# Nanobody variants against ribosomal protein S21

The target is 30S ribosomal protein S21 from Alphaproteobacteria, possibly a single domain of it.

Target sequence: MSIVFKQDPYTIAMVMDLVKAEKKKALSMREWKHRLAGYGYAIKDTDQGMVLETLPHRVAICTLPEQLSH

Starting binder, a 124-residue nanobody: EVQLVESGGGVVQPGGSLRLSCAASGFTSEFYVYFWYRQAAGIERELIASISRGGTTNYADSVKGRFTISRDNSENTMYLQMNSLRAEDTGLYYCVKRDLERRRGGLYGYTDHWGQGTLVTVSS

Structure prediction before any mutation:
């Protein structure tokens, strides 16, 4: 049984800084997703865009900015 | 160990201005949010402003348009500029730094570090 972390808007801003920083380091989408998994985050592709989730329970936190989908 | 020291509090007349500073020292995380909280006597602590490392800010409605949060990363100092001060702004102002904890295995969280507070008194 794992602890599911509630993300308030201030924590979301902090995590978004991490997500963007790791994308700059990554050479591919696969590497980016791998790096985020190391921090306990996953990206779910949906019809409305990419959704950031916490692991292991895949609790949705927010939608990622469109600029990050490439 | 992270240490936060607030300064800049004092006594000021209604309509006046003050600038609070928060100097952070010790080991810090690359990903963080600074907060300012305030507490008047007999009242619950109120979150009034925040700024993330990436520059995202938020303000309580009670201070929007009057207070501005900012920071200087090279000096590890955060500021709160308070203009158009009112009697209801009187209270003890705390600087808080929230550091993102990094742990593999899917467990993560954050740690909040609190300063001791600086007193602001707005009186005629």
């Amino acid at each position: 049984m794992s602890i599911v972390f509630k993300q308030d808007p201030y924590t979301i801003a902090m995590v978004m800084d991490l997500v963007k920083a790791e994308k700059k380091k990554a050479l591919s989408m696969r590497e980016w997703k791998h790096r985020l998994a190391g921090y306990g985050y996953a990206i779910k592709d949906t019809d409305q865009g990419m959704v950031l989730e916490t692991l292991p329970h895949r609790v949705a936190i927010c939608t990622l900015p469109e600029q990050l989908s490439h | 160990e992270v240490q936060l020291v607030e300064s800049g509090g004092g006594v000021v007349q209604p309509g006046g201005s003050l600038r609070l500073s928060c100097a952070a020292s010790g080991f810090t995380s690359e990903f963080y949010v600074y907060f300012w909280y305030r507490q008047a006597a007999g009242i619950e602590r109120e979150l009034i402003a925040s700024i993330s490392r990436g520059g995202t800010t938020n303000y309580a409605d009670s201070v929007k348009g009057r207070f501005t949060i900012s920071r200087d990363n090279s000096e590890n100092t955060m500021y709160l500029q308070m203009n158009s001060l009112r009697a209801e702004d009187t209270g003890l102002y705390y600087c808080v730094k929230r550091d993102l904890e990094r742990r593999r295995g899917g467990l993560y969280g954050y740690t909040d570090h609190w300063g001791q507070g600086t007193l602001v008194t707005v009186s005629s």

Numbering runs sequentially along each chain, rather than by an antibody scheme. The site centers on a largely nonpolar helical face formed by target Y10, M14, L18 and A21, with acidic D8 and D17 alongside. At the start, binder F35, L47, S50 and N58 surround target Y10, while binder F31, V33 and L100 cover the rest of that face. In the binder's CDR3 loop, R98 pairs with target D8, and Y108 and Y110 rest on target F5.

All structures and outcomes here are computed predictions, untested by experiment. Each variant makes swaps in the baseline, the best binder so far.

## Y32P and R53S

What happens with Y32P in CDR1 and R53S in CDR2?

Prediction: The variant comes out behind the baseline. Binder Y32 only grazes target M14, as binder R53 does target D17, yet the variant has no reliable pose. Such light contacts explain little. Proline may distort CDR1, but the two swaps cannot be separated.

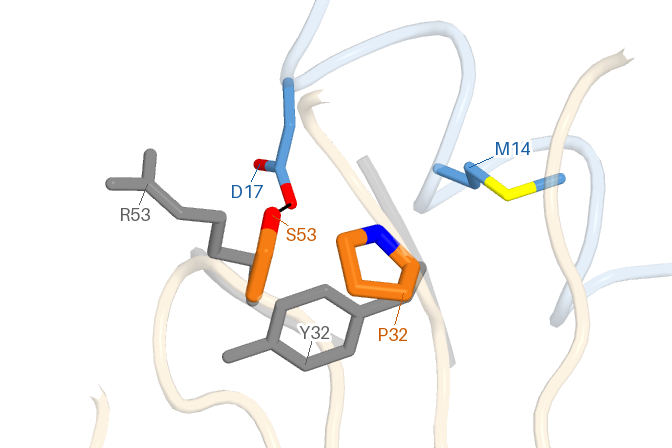
Y32P and R53S near target M14 and D17, with old side chains gray, new ones orange and target residues blue. Here and below, any dashes link polar atoms that lie close in one sampled model; a bond that most other predictions lack is treated as absent in the text.

## Y32I

How does Y32I fare alone?

Prediction: It is computed to be unfavorable. The binder can no longer be placed with confidence. Since the tyrosine hardly meets target M14, its ring may instead support the shape of CDR1 in a way that branched isoleucine cannot.

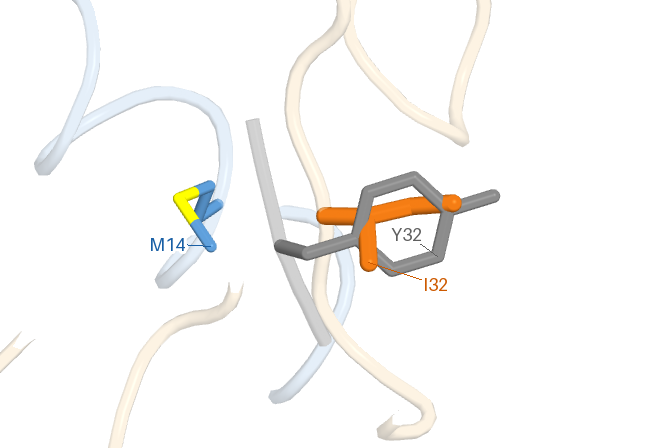
Y32I beside target M14.

## N58W, R98L and G106W

What follows from N58W in CDR2 with R98L and G106W in CDR3?

Prediction: The trio comes out behind, with no dependable pose. Leucine cannot reproduce the salt bridge from binder R98 to target D8 or its hydrogen bond to target T11. The tryptophans add bulk where binder N58 meets target Y10 and binder G106 skims target G40. Lost polar bonds or crowding could be responsible.

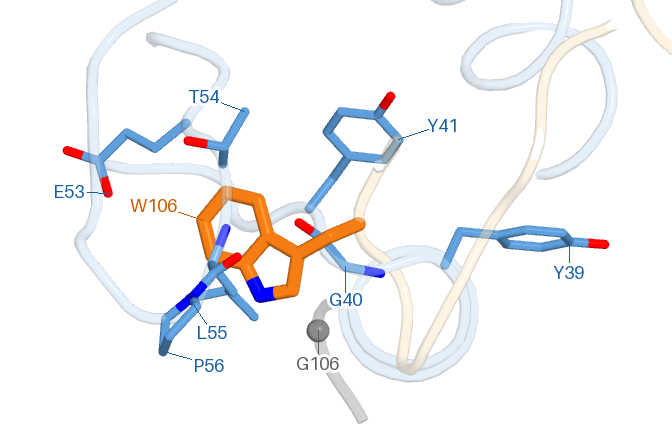
G106W overlaid on the baseline pose, near target Y39 to Y41 and E53 to P56.

## S52W

What does S52W do in CDR2?

Prediction: This swap is computed to be unfavorable. Binder S52 hydrogen-bonds to target D17, and with tryptophan the placement becomes uncertain. A small hydroxyl probably fits beside that carboxylate better than a large ring.

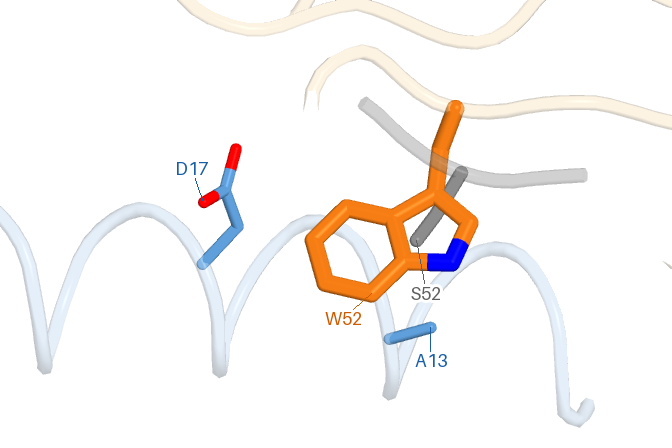
S52W beside target A13 and D17.

## R103P

Where does R103P in CDR3 leave the design?

Prediction: It comes out far ahead and becomes the baseline. Arginine has no lasting target contact, whereas proline nestles against target G40, Y41 and T54. The pose shifts: binder L100 reaches target V15, binder E101 meets target I3, and binder R102 hydrogen-bonds to the backbone of target G38. In exchange, binder S50 and N58 leave target Y10, and binder G54 loses its backbone hydrogen bond to target D17. Proline's compact ring plausibly fits this patch while stiffening the loop.

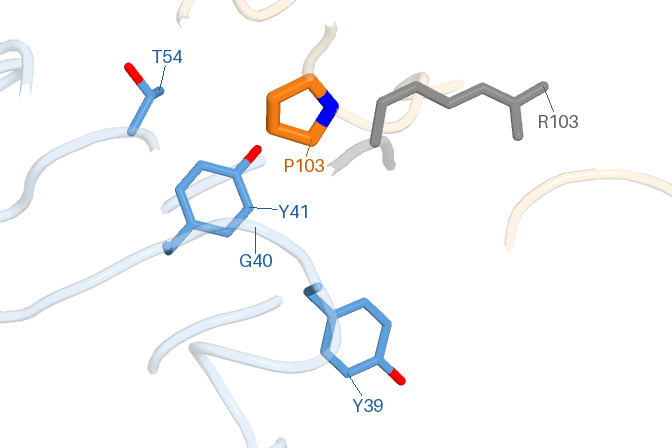
R103P near target Y39, G40, Y41 and T54, with the earlier binder overlaid on the variant's pose.

## G54D and Y110I

How do G54D in CDR2 and Y110I in CDR3 compare with this baseline?

Prediction: Together they are computed to be strongly unfavorable, leaving the pose unresolved. In the baseline, binder Y110 lies against target V4 and T11 and pairs backbones with that valine. Isoleucine might disturb this fit, while aspartate at binder position 54 might repel nearby target D17.

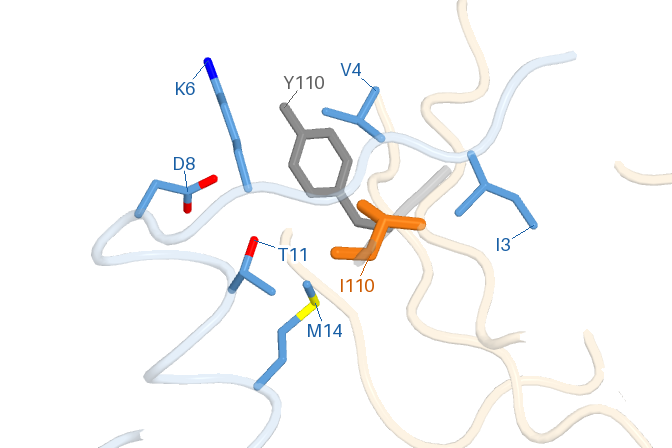
Y110I overlaid on the baseline pose, near target V4, K6 and T11.

## V33M and Y110S

What is the effect of V33M in CDR1 together with Y110S?

Prediction: The pair comes out ahead, and both swaps enter the baseline. Methionine, like valine, touches target Y10 and M14. Serine moves the backbone pairing from target V4 to K6 and hydrogen-bonds to target T11. Binder Y108 gains a backbone hydrogen bond to target Q7, although binder R98 now sits near the like charge of target K6. Neither swap can take sole credit.

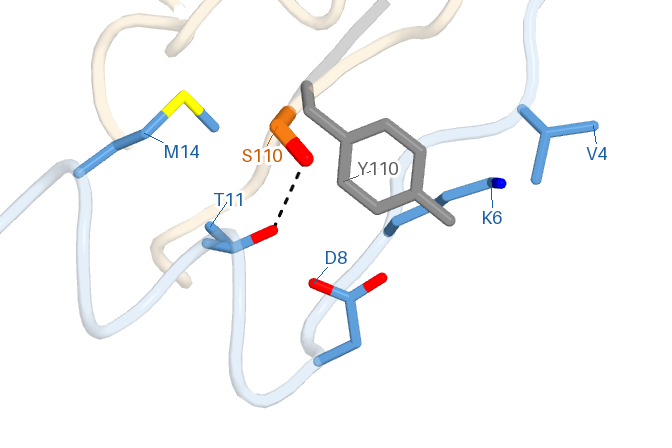
Y110S among target V4, K6, D8, T11 and M14.

## S110D

What if S110D places a negative charge here?

Prediction: The variant comes out far behind. Serine's hydrogen bonds to target K6 and T11 give way to an uncertain pose. Aspartate lacks a hydroxyl donor, and its charge may be costly to bury near target D8.

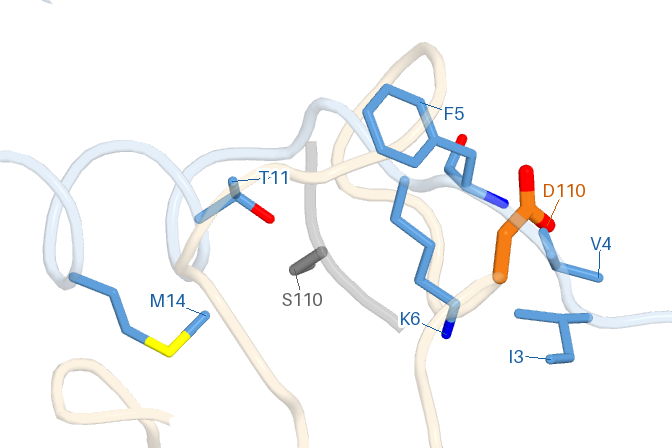
S110D overlaid on the baseline pose, near target V4, K6 and T11.

## R98Y, E101I and G106S

How does CDR3 respond to R98Y, E101I and G106S?

Prediction: The combination is computed to be highly unfavorable, with no trustworthy placement. Tyrosine removes the like-charge encounter with target K6 but forfeits the salt bridge to target D8. The other swaps alter binder E101, which rests on target F5, and binder G106, whose backbone hydrogen-bonds to target T54. The missing salt bridge is one possible cause among several.

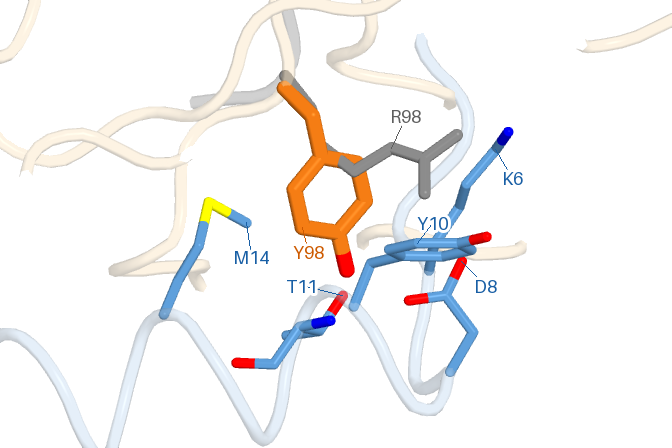
R98Y overlaid on the baseline pose, near target K6, D8, Y10, T11 and M14.

## Y108P

What does Y108P alone do in CDR3?

Prediction: It comes out far behind. Binder Y108 spans target Q7, T11, I12 and I61 and makes a backbone hydrogen bond to that glutamine. Proline yields no convincing pose, perhaps because this loop arrangement relies on the large ring or on the backbone NH that proline lacks.

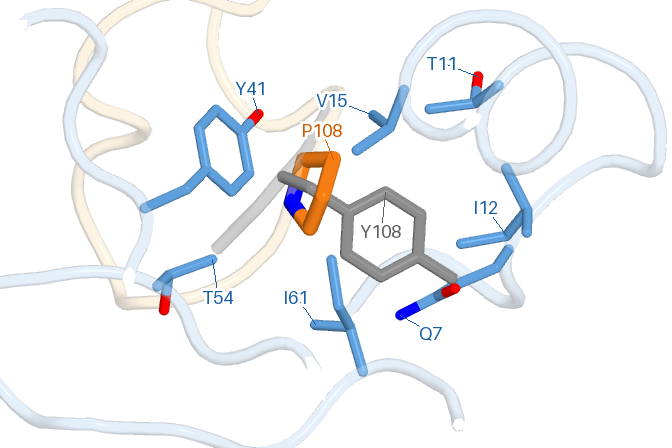
Y108P near target Q7, T11, I12 and I61.

## F35Y and G109A

What comes of adding a hydroxyl with F35Y and a methyl with G109A?

Prediction: These additions are computed to be strongly unfavorable. Binder position 35, in CDR1, still meets target Y10, and position 109, in CDR3, still only brushes the target. However, binder Y108 loses its hydrogen bond to target Q7, and binder E101 leaves target F5. The loop may need glycine's backbone freedom, though F35Y could also contribute.

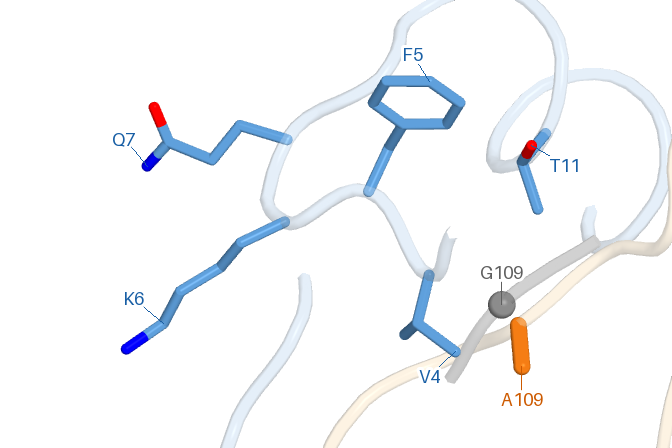
G109A beside target V4 to Q7 and T11.

## S110P

How does S110P compare with the baseline?

Prediction: The swap comes out far behind. Proline still touches target T11, but the hydrogen bonds to target K6 and T11 disappear. The pose shifts, and binder P103 parts from target Y41. Having no backbone NH, proline is probably ill suited to pairing with the target's backbone from this position.

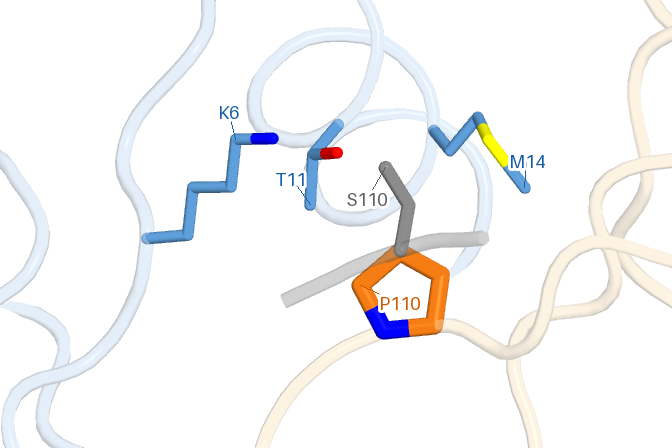
S110P beside target K6, T11 and M14.

## D99M and S110Y

What happens when D99M accompanies S110Y in CDR3?

Prediction: The variant comes out about level, so the baseline stays. Methionine, like aspartate, only grazes target M14. Tyrosine returns the backbone pairing from target K6 to V4. Binder L107 gains contact with target F5 and K6, while binder Y108 loses its bond to target Q7. The two loop arrangements appear to trade comparable benefits.

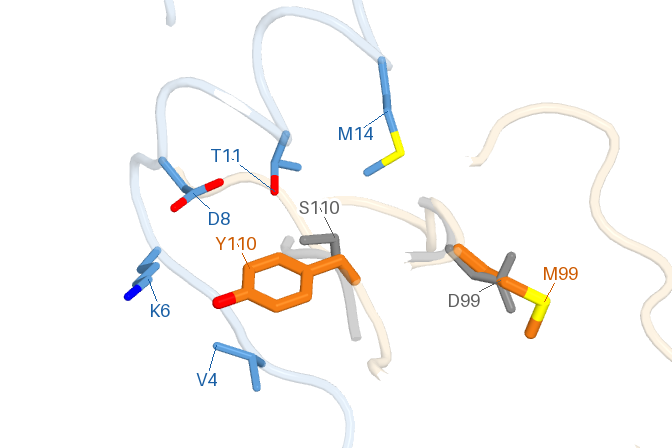
S110Y and D99M near target V4, K6, D8, T11 and M14.

## F35N, L107G and G109K

Where do F35N, L107G and G109K leave the binder?

Prediction: The set is computed to be very unfavorable, and no clear pose emerges. Asparagine removes the ring that lies against target Y10. Binder L107 and G109 make only glancing contacts, but lysine at 109 would bring bulk and positive charge near target K6. Any of the three could matter.

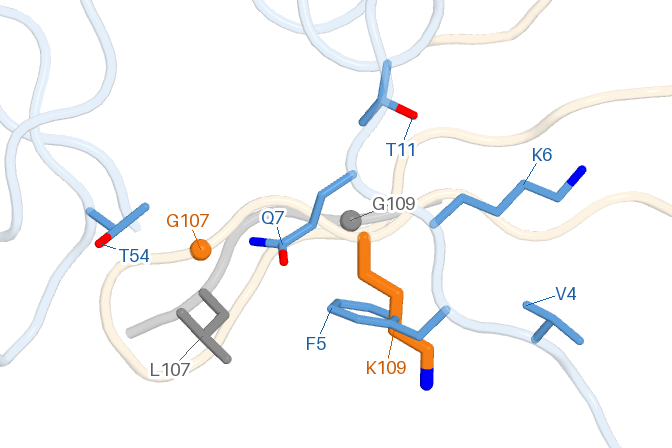
L107G and G109K overlaid on the baseline pose, near target V4 to Q7, T11 and T54.

## L100F and P103Y

What do the aromatic swaps L100F and P103Y do in CDR3?

Prediction: They come out far behind, without a credible pose. Binder L100 fits against target M14, V15 and L18, and binder P103 against target G40, Y41 and T54. Larger rings may overfill either patch, and losing proline may loosen the loop.

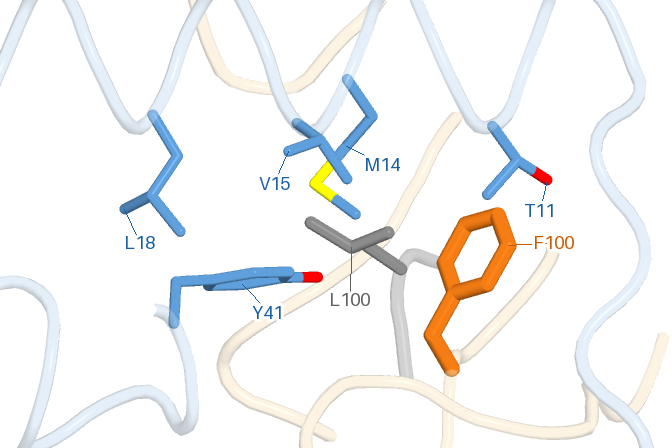
L100F among target T11, M14, V15, L18 and Y41.

## D99M, Y108P and S110F

How do D99M, Y108P and S110F fare together?

Prediction: The combination is computed to be favorable, and all three swaps join the baseline. Binder F110 pairs backbones with target V4 rather than K6 and lies against target V4, K6 and T11. Binder P108 gives up tyrosine's reach to target I12 and I61 but takes over backbone pairing with target K6, presumably through its carbonyl. Binder M99 still hardly touches target M14.

Y108P alone comes out far behind, so context matters. An aromatic residue at binder position 110 may free target K6 to partner the proline.

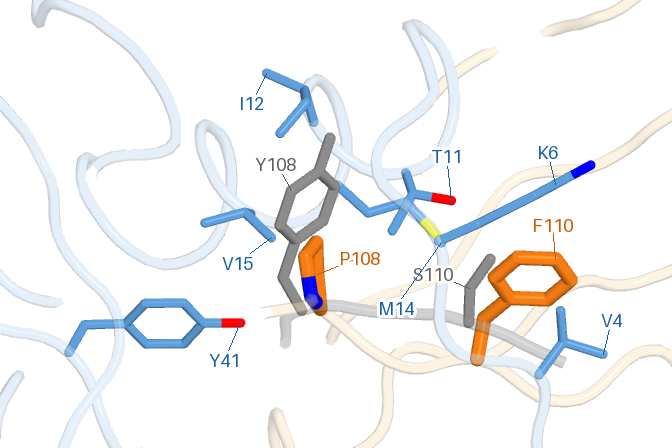
Y108P and S110F near target V4, K6, T11 and I12.

## Y32N, T111V and H113I

What results from Y32N in CDR1 with T111V and H113I in CDR3?

Prediction: This variant comes out far behind. Binder position 111 moves from target I3 to M1, and binder position 113 loses its contact with that methionine. Further off, binder P103 slips from target Y41 and T54 toward Y39, suggesting a wider disturbance of CDR3. Asparagine, like tyrosine, only skims target M14, so contacts leave its role unexplained.

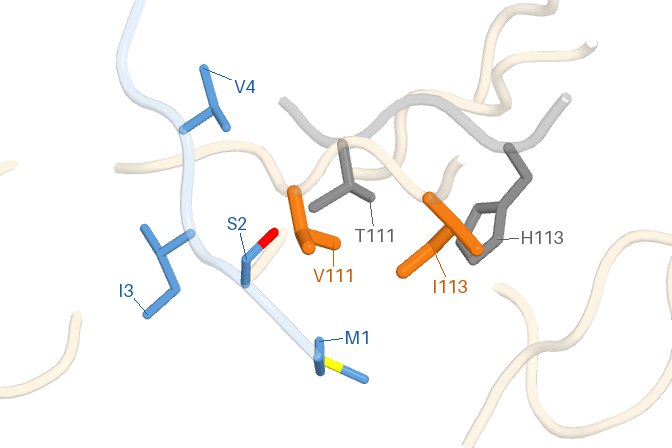
T111V and H113I beside target M1 to V4.

## What this target wants from a binder

The best design carries V33M, D99M, R103P, Y108P and Y110F relative to the start. It comes out far ahead of the start in the prediction, with a moderately confident interface.

Final sequence: EVQLVESGGGVVQPGGSLRLSCAASGFTSEFYMYFWYRQAAGIERELIASISRGGTTNYADSVKGRFTISRDNSENTMYLQMNSLRAEDTGLYYCVKRMLERPRGGLPGFTDHWGQGTLVTVSS

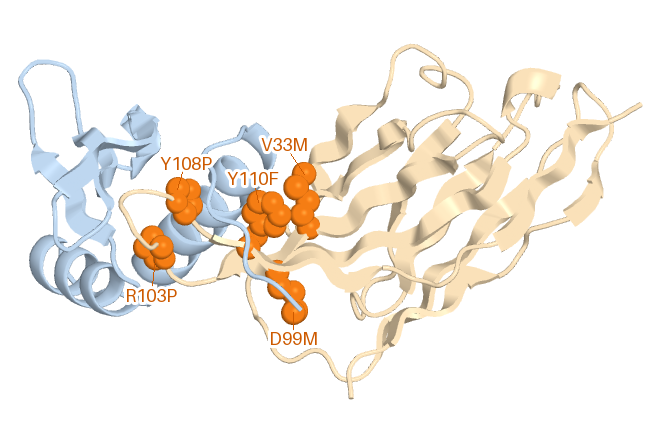
The final complex, with the target pale blue, the binder pale orange and side chains that differ from the start as orange spheres.

The predictions favor nonpolar cover for the target helix: binder M33, F35 and L47 around target Y10, and binder F31 and L100 around target L18. They also favor keeping binder R98 opposite target D8, although it is never swapped alone.

In CDR3, the clearest predicted gain is a compact proline at 103 against target G40, Y41 and T54. Backbone pairing with the target's N-terminal loop is favored too, either through binder S110 with Y108 retained or, in the best design, through P108 and F110 together.

The predictions disfavor isoleucine at binder position 32, tryptophan at 52, aspartate or proline at 110, and proline at 108 while 110 is serine. Less certainly, since the evidence comes from combined swaps, they favor keeping binder G106 and G109 and avoiding aromatic bulk at 100 and 103.